The target is a bacterial protein containing a DUF5619 domain. Its binding site comprises an exposed strand, the loop after it and one face of a neighbouring helix.

Target sequence: MKEIFVTVDGMALDFDTARDIARTLALKMNPHTDEMAWFNRRANQFSPSGIMCRFGDTPGWEQYGKTHGGQRKISVNSGEYVFIFT

Starting design, a 92-residue minibinder: NSKYVIKVAKKRVTGERDGKPVEVEATLEVYVDKNGEPKVYIEINVKILTPNATPEDVIEVLEKLKDEVDEEEIEKHAEEAVKEAEEEEEEN

The predicted pose of the binder on its target:
């Protein structure tokens, strides 16, 4: 899975803005991409819900992406928001 | 050293809003980390240079920068970087 790191310095982001940033990049790399998983660190929320919280050292949302065809992991502001796309 | 930079790019959005300048700058760095199995990483840094910039300005600068993200070109450069690293190891 390829890792993309985005840092925005000088503006406070919310989840929706971070998601728009990630989608902009993912769609350019794959115009048929689907968002498979995400993590919002400050809110302690993730998708998909109802999966195991952790697989060893790997968060459940990340493991889901790895095992279900995730190709790109986009981490925004040192992992405050993370998105996994196909 | 396990980090090899294979591409650098910079894009800027400039303009005015209410008579004051708007400026947002984005830099792209693509590198290969050969620690263990070589992997390609893409690092993008967005700097908000004026207080009146908006999230839409950020999206605009990223739209300009994404034309520099060509997976085929990046993969080709990554293969060249891995080959160079392997040759270095053989010399040592």
């Amino acid at each position: 899975m390829k890792e993309i790191f985005v840092t925005v310095d000088g503006m406070a982001l919310d989840f929706d803005t971070a998601r728009d940033i990630a989608r902009t990049l993912a769609l350019k790399m794959n115009p048929h991409t689907d968002e498979m998983a995400w993590f919002n660190r400050r809110a302690n929320q993730f998708s998909p819900s109802g999966i195991m919280c952790r697989f060893g050292d790997t968060p459940g949302w990340e493991q889901y992406g790895k095992t279900h065809g995730g190709q790109r992991k986009i981490s925004v502001n040192s992992g405050e928001y993370v998105f996994i796309f196909t | 050293n396990s980090k090899y930079v294979i591409k650098v790019a910079k894009k800027r959005v400039t303009g005015e809003r209410d008579g004051k300048p708007v400026e947002v700058e984005a830099t792209l760095e693509v590198y290969v980390d050969k620690n263990g199995e070589p992997k390609v990483y893409i690092e993008i840094n967005v700097k908000i240079l004026t207080p009146n910039a908006t999230p839409e300005d950020v999206i605009e600068v990223l739209e300009k920068l994404k034309d520099e993200v060509d997976e085929e070109e990046i993969e080709k450069h990554a293969e060249e970087a891995v080959k160079e690293a392997e040759e270095e190891e053989e010399e040592n």

The binder's third strand pairs with the target strand from Glu3 to Asp9, while its first helix lies against the target helix. Every structure and binding effect described here is computed, not measured. Mutations are always in the binder, and each variant is built on and compared with the current lead, initially the starting design.

## Variant 1

Binder Glu43 contacts target Phe5, Ile44 contacts Val6 and Leu25, Ile48 spans Val8 to Met11, and Glu75 forms a salt bridge with Lys2. Suppose E43F, I44V, I48P and E75N are introduced. What happens to predicted binding?

Result: Probably little change, so the lead stays. Phe43 keeps the Phe5 contact, Val44 loses Leu25, and Asn75 only grazes Lys2. Pro48, lacking a backbone NH, loses the hydrogen bond to Asp9 and touches only Met11. The contacts do not explain why these losses are tolerated.

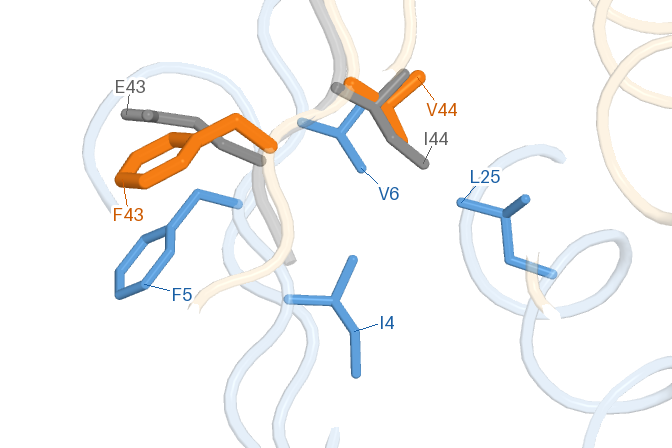
I44V and E43F near target Phe5, Val6 and Leu25, with old side chains gray, new ones orange and target residues blue. In every panel, a dashed line is a polar contact in that particular model; a bond that most other predictions lack is treated as absent in the text.

## Variant 2

Binder Tyr31 has no lasting target contact, Ala53 grazes target Met11, Leu62 contacts Ile21, and Glu71 touches Met29 and pairs with Lys2 and Arg72. Could Y31F, A53S, L62M and E71M boost predicted binding?

Result: No, binding likely stays level. Met62 adds Leu25, while Met71 keeps Met29 but forfeits both salt bridges. Gains and losses may cancel.

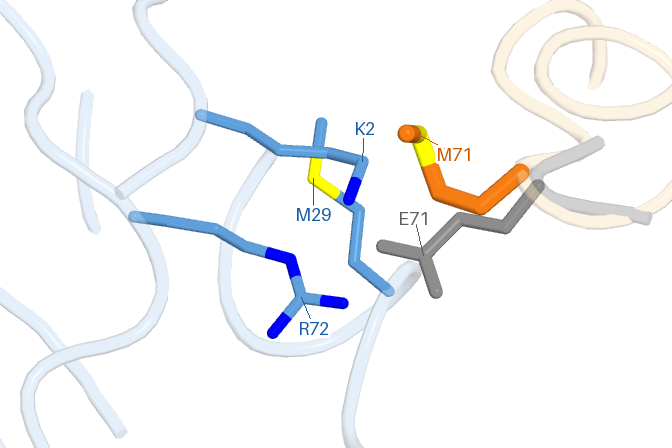
E71M near target Lys2, Met29 and Arg72.

## Variant 3

Binder Glu43 rests on target Phe5, and Lys47 brushes Asp9. Is the E43M, K47L variant predicted to be affinity-enhancing, affinity-reducing or neutral?

Result: Neutral, as modelled. Met43 and Leu47 lie against those same residues, suggesting that extra hydrophobicity at these strand positions offers little.

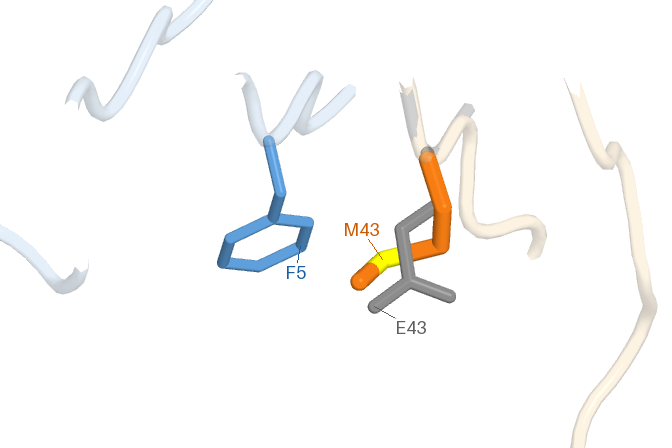
E43M beside target Phe5.

## Variant 4

Lys66, in the binder's first helix, contacts target Lys28; His77, in its second, has no regular contact. Do K66M and H77A reduce the binder's predicted hold?

Result: No, the modelled hold becomes firmer, and this variant becomes the lead. Met66 reaches target Leu25 and Met29 as well as Lys28, and binder Leu62 gains Leu25. Methionine plausibly suits this hydrophobic patch and removes a positive charge beside Lys28, although H77A may contribute too.

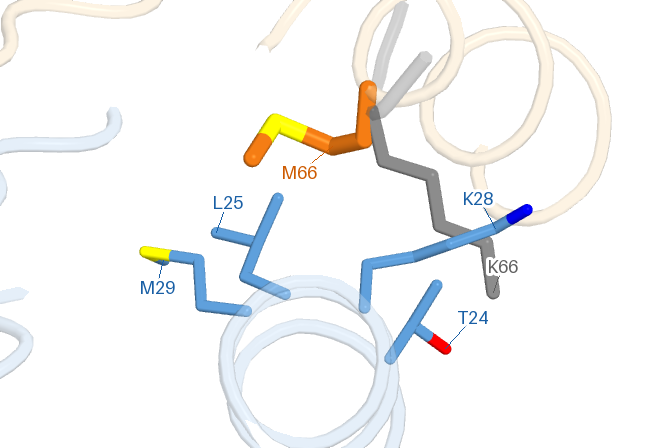
K66M near target Leu25, Lys28 and Met29.

## Variant 5

Binder Tyr31, on the second strand, makes no consistent target contact, and Asn45 grazes target Thr7. Do Y31R and N45D tend to improve or spoil predicted binding?

Result: They tend to improve it in the model, and both are carried forward. Neither gains a contact, and binder Lys39 loses a salt bridge to target Glu3, so the contacts leave the improvement unexplained.

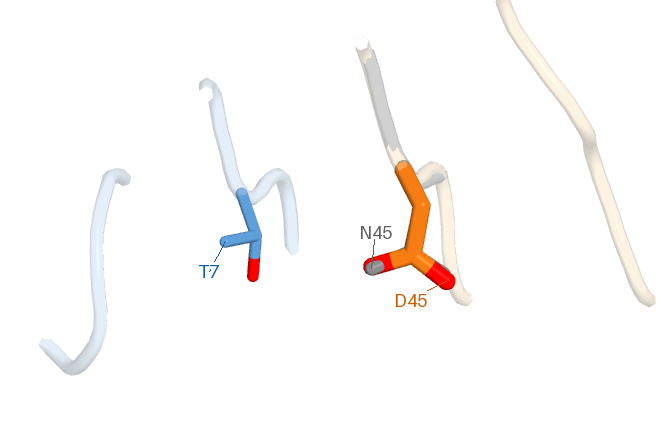
N45D beside target Thr7.

## Variant 6

Neither strand residue Thr27 nor loop residue Asp70 of the binder regularly touches the target. Suppose T27V and D70S are introduced. How does predicted binding respond?

Result: It probably weakens, so the lead stays. Neither replacement engages the target, and binder Glu43 loses target Phe5. Any effect is presumably indirect.

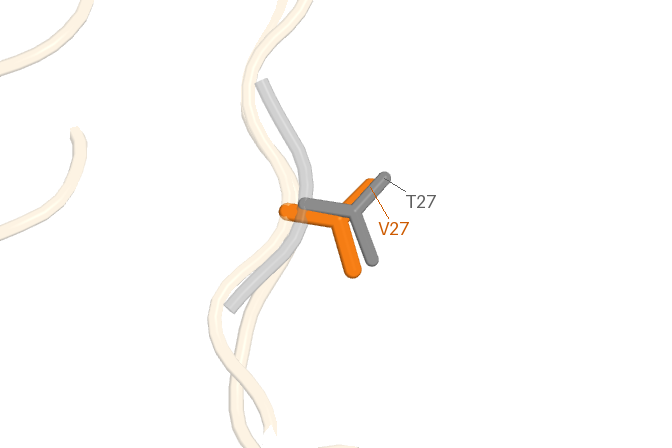
T27V, with no target residue close enough to draw.

## Variant 7

Binder Glu88, in the second helix, lacks a stable target contact, as does Asp70. Could D70S with E88L boost predicted binding?

Result: No, binding likely stays level, although binder Glu43 loses target Phe5 and Glu75 loses Lys2. This casts suspicion on T27V in variant 6, unless E88L compensates for D70S here.

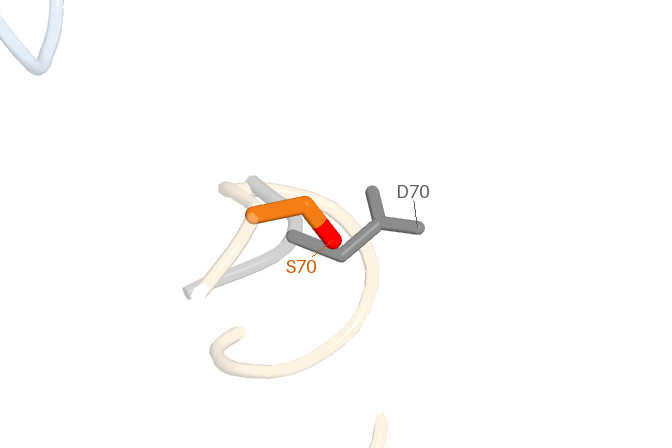
D70S, with no target residue close enough to draw.

## Variant 8

Binder Asp45 brushes target Thr7, and loop residue Thr54 brushes Met11. Classify D45T with T54Y as affinity-enhancing, affinity-reducing or neutral in the model.

Result: Predicted to be affinity-reducing. Both contacts remain marginal, while binder Ile59 loses target Thr24 and Glu75 loses Lys2. Either mutation could be responsible.

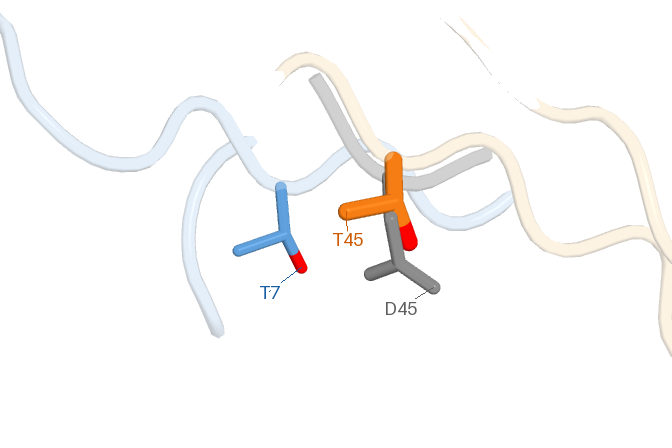
D45T beside target Thr7.

## Variant 9

Binder Glu43 contacts target Phe5, and Met66 covers Leu25, Lys28 and Met29; Arg31 and Ala77 have no lasting contacts. Do R31E, E43F, M66L and A77L loosen the predicted hold?

Result: Yes, the modelled hold is reduced. Phe43 and Leu66 keep the same partners, so contacts offer no explanation. The charge reversal at 31 or added bulk at 77 might disturb the binder itself.

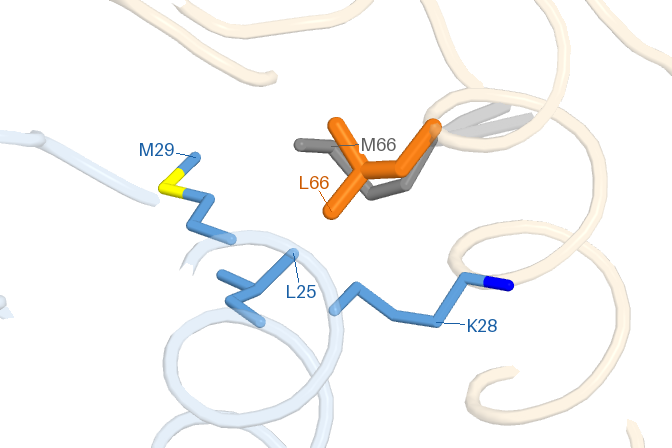
M66L near target Leu25, Lys28 and Met29.

## Variant 10

Binder Ile44 contacts target Val6 and Leu25, and Val46 contacts Val8. Their backbones hydrogen-bond to Phe5 and Thr7, and to Thr7 and Asp9, respectively. Do I44S and V46H improve or spoil predicted binding?

Result: They tend to spoil it in the model. The strand slips: Ser44 now pairs with target Thr7 and Asp9, and His46 moves to Gly10 and Met11. The original β-branched, hydrophobic side chains probably help hold the strands in register.

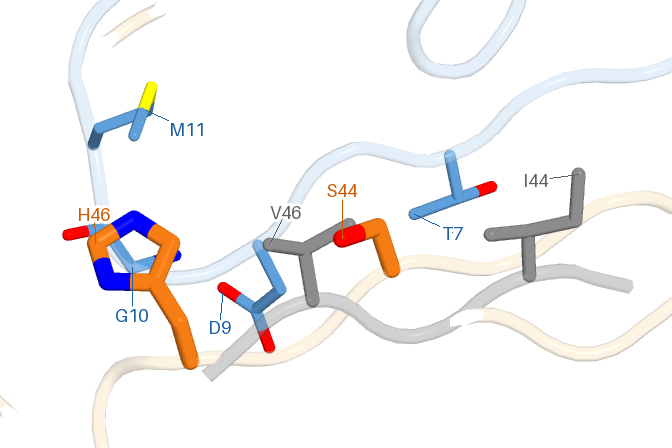
I44S and V46H near target Thr7, Asp9, Gly10 and Met11, with the old binder overlaid on the new pose.

## Variant 11

Binder Lys47 grazes target Asp9, Ile48 spans Val8 to Met11, Pro55 contacts Met11 and Thr17, and Met66 covers Leu25, Lys28 and Met29. Suppose K47L, I48A, P55M and M66K are introduced. What becomes of predicted binding?

Result: It probably weakens. The binder shifts, Leu47 and Ala48 lose their contacts, Met55 trades Met11 for Ile21, and Lys66 keeps only Lys28. Losing hydrophobic anchors on both strand and helix is a plausible cause.

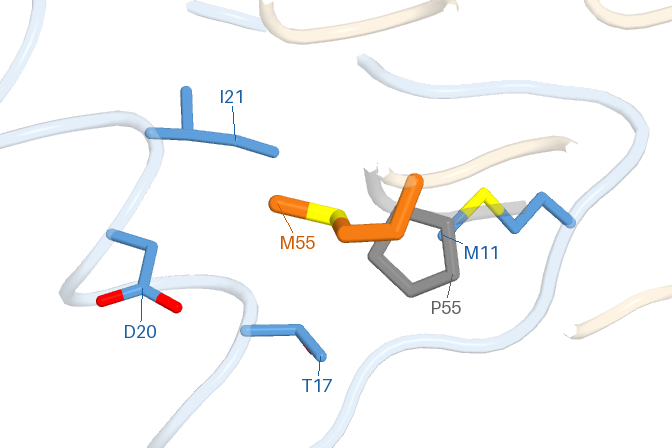
P55M near target Met11, Thr17 and Ile21.

## Variant 12

Binder Ile44 contacts target Val6 and Leu25, Val46 contacts Val8, Ala53 brushes Met11, and Glu63 rests on Thr24. Could I44M, V46M, A53L and E63R boost predicted binding?

Result: No, they likely reduce it. The strand slips again, taking Met44 to target Val8 and Met46 to Asp9, Gly10 and Met11; Arg63 only skims Thr24. Hydrophobicity alone seems insufficient, so shape may matter at 44 and 46.

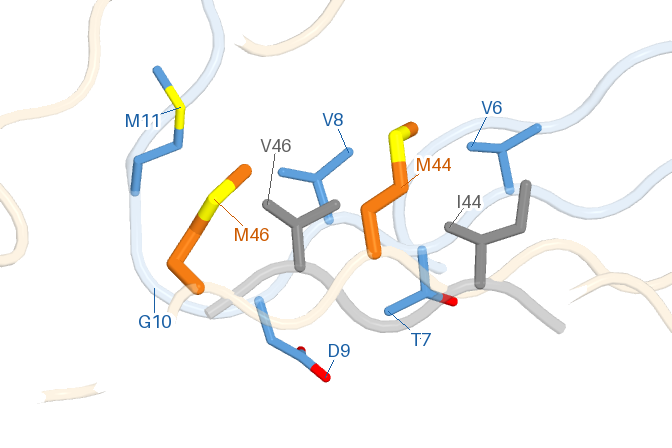
I44M and V46M along target Val6 to Met11, with the old binder overlaid on the new pose.

## Variant 13

Binder Ile44 lies against target Val6 and Leu25, and Glu63 against Thr24. Is I44L with E63S predicted to enhance affinity, reduce it or be neutral?

Result: Affinity-reducing, as modelled. Leu44 keeps its partners, but Ser63 only grazes target Thr24 and Lys28, and binder Leu62 loses Ile21 and Leu25. Either leucine's different branching or serine's short reach could loosen the helix packing.

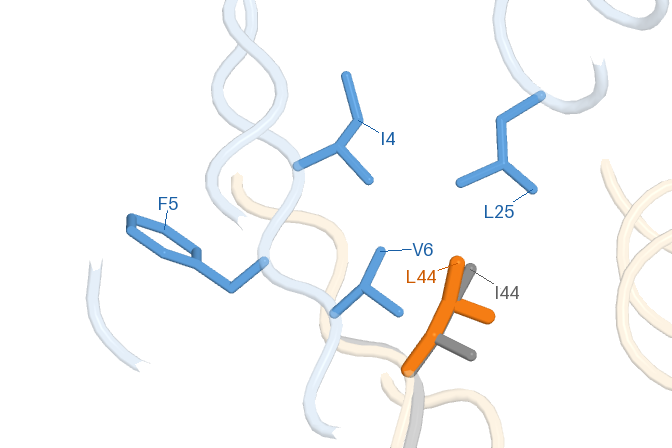
I44L near target Val6 and Leu25.

## Variant 14

Binder Glu43 contacts target Phe5, and Leu62 contacts Ile21 and Leu25. Do E43A and L62V reduce the predicted hold?

Result: Yes, the modelled hold weakens. Ala43 only brushes target Phe5, Val62 loses Ile21, and binder Ile59 loses Thr24. Valine may be too short to bridge the helices, and it favors helical structure less than leucine does.

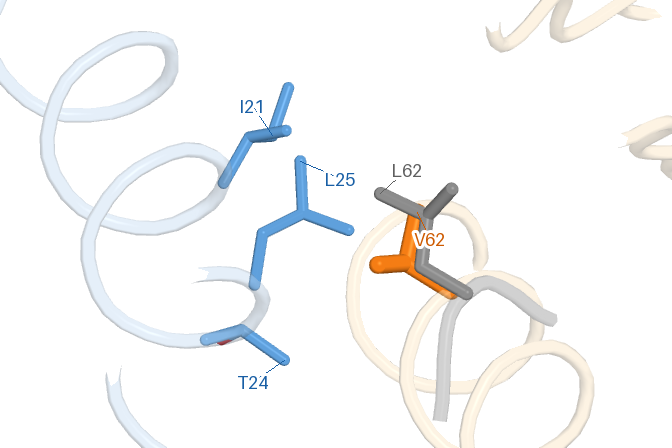
L62V near target Ile21, Thr24 and Leu25.

## Variant 15

Binder Val5, Val40 and Glu89 make no regular target contacts, while Glu43 rests on target Phe5. Do V5T, V40P, E43A and E89A improve or spoil predicted binding?

Result: They tend to improve it in the model, and this variant becomes the lead. Ala43 only grazes target Phe5 and binder Glu75 loses Lys2, so contacts do not explain the gain. Pro40 might stiffen the loop before the pairing strand. The tolerance of E43A here points toward L62V as the problem in variant 14.

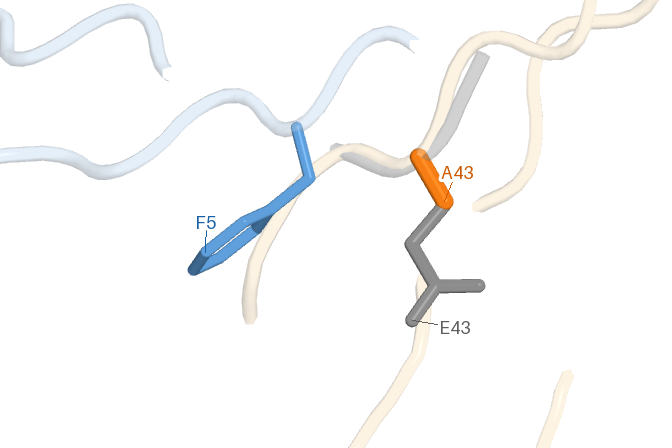
E43A beside target Phe5.

## Variant 16

Binder Ile42 contacts target Ile4, Ile44 contacts Val6 and Leu25, Met66 covers Leu25, Lys28 and Met29, and Glu71 brushes Met29 and Arg72. Suppose I42F, I44T, M66K and E71P are introduced. What happens to predicted binding?

Result: It probably weakens greatly. Phe42 keeps target Ile4, but Thr44 retains only backbone hydrogen bonds. Lys66 loses Met29, despite a new backbone hydrogen bond to Lys28. Pro71 makes no lasting contact, and binder Leu62 loses Leu25. Polar side chains around the target's hydrophobic patch are a likely contributor.

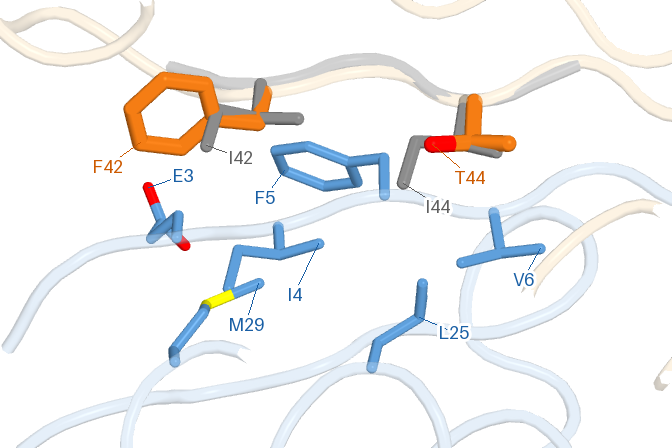
I44T and I42F near target Ile4, Val6 and Leu25.

## What the target wants

Variant 15 is the best design overall, with a confidently modelled interface and far better predicted binding than the start. It carries V5T, Y31R, V40P, E43A, N45D, K66M, H77A and E89A.

Final sequence: NSKYTIKVAKKRVTGERDGKPVEVEATLEVRVDKNGEPKPYIAIDVKILTPNATPEDVIEVLEKLMDEVDEEEIEKAAEEAVKEAEEEAEEN

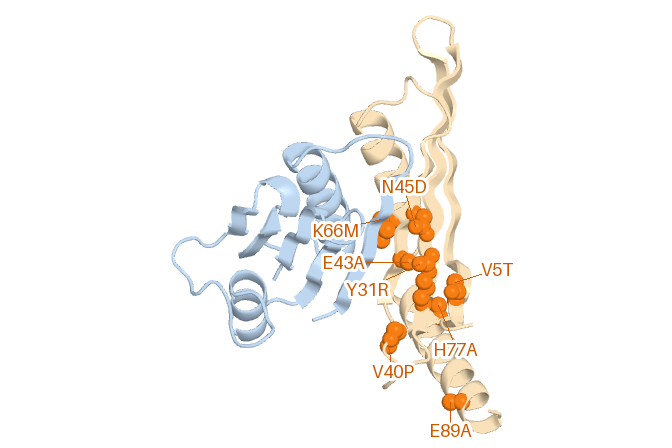
The final complex, with the target pale blue, the binder pale orange and side chains that differ from the start as orange spheres.

The predictions favor a binder strand paired with target Glu3 to Asp9, with Tyr41 on Glu3 and Phe5 and β-branched hydrophobic residues at 42, 44, 46 and 48. Position 43 appears permissive.

Along the binder helix, they favor nonpolar Pro55, Val58, Ile59, Leu62 and Met66 covering the target from Met11 to Met29, with Glu63 and Asp67 beside target Lys28. Salt bridges to target Lys2 and Arg72 appear dispensable.

Although these changes were only tried in combination, the predictions argue against polar residues at 44, long or bulky replacements at 46, shortening Leu62 and returning lysine to 66.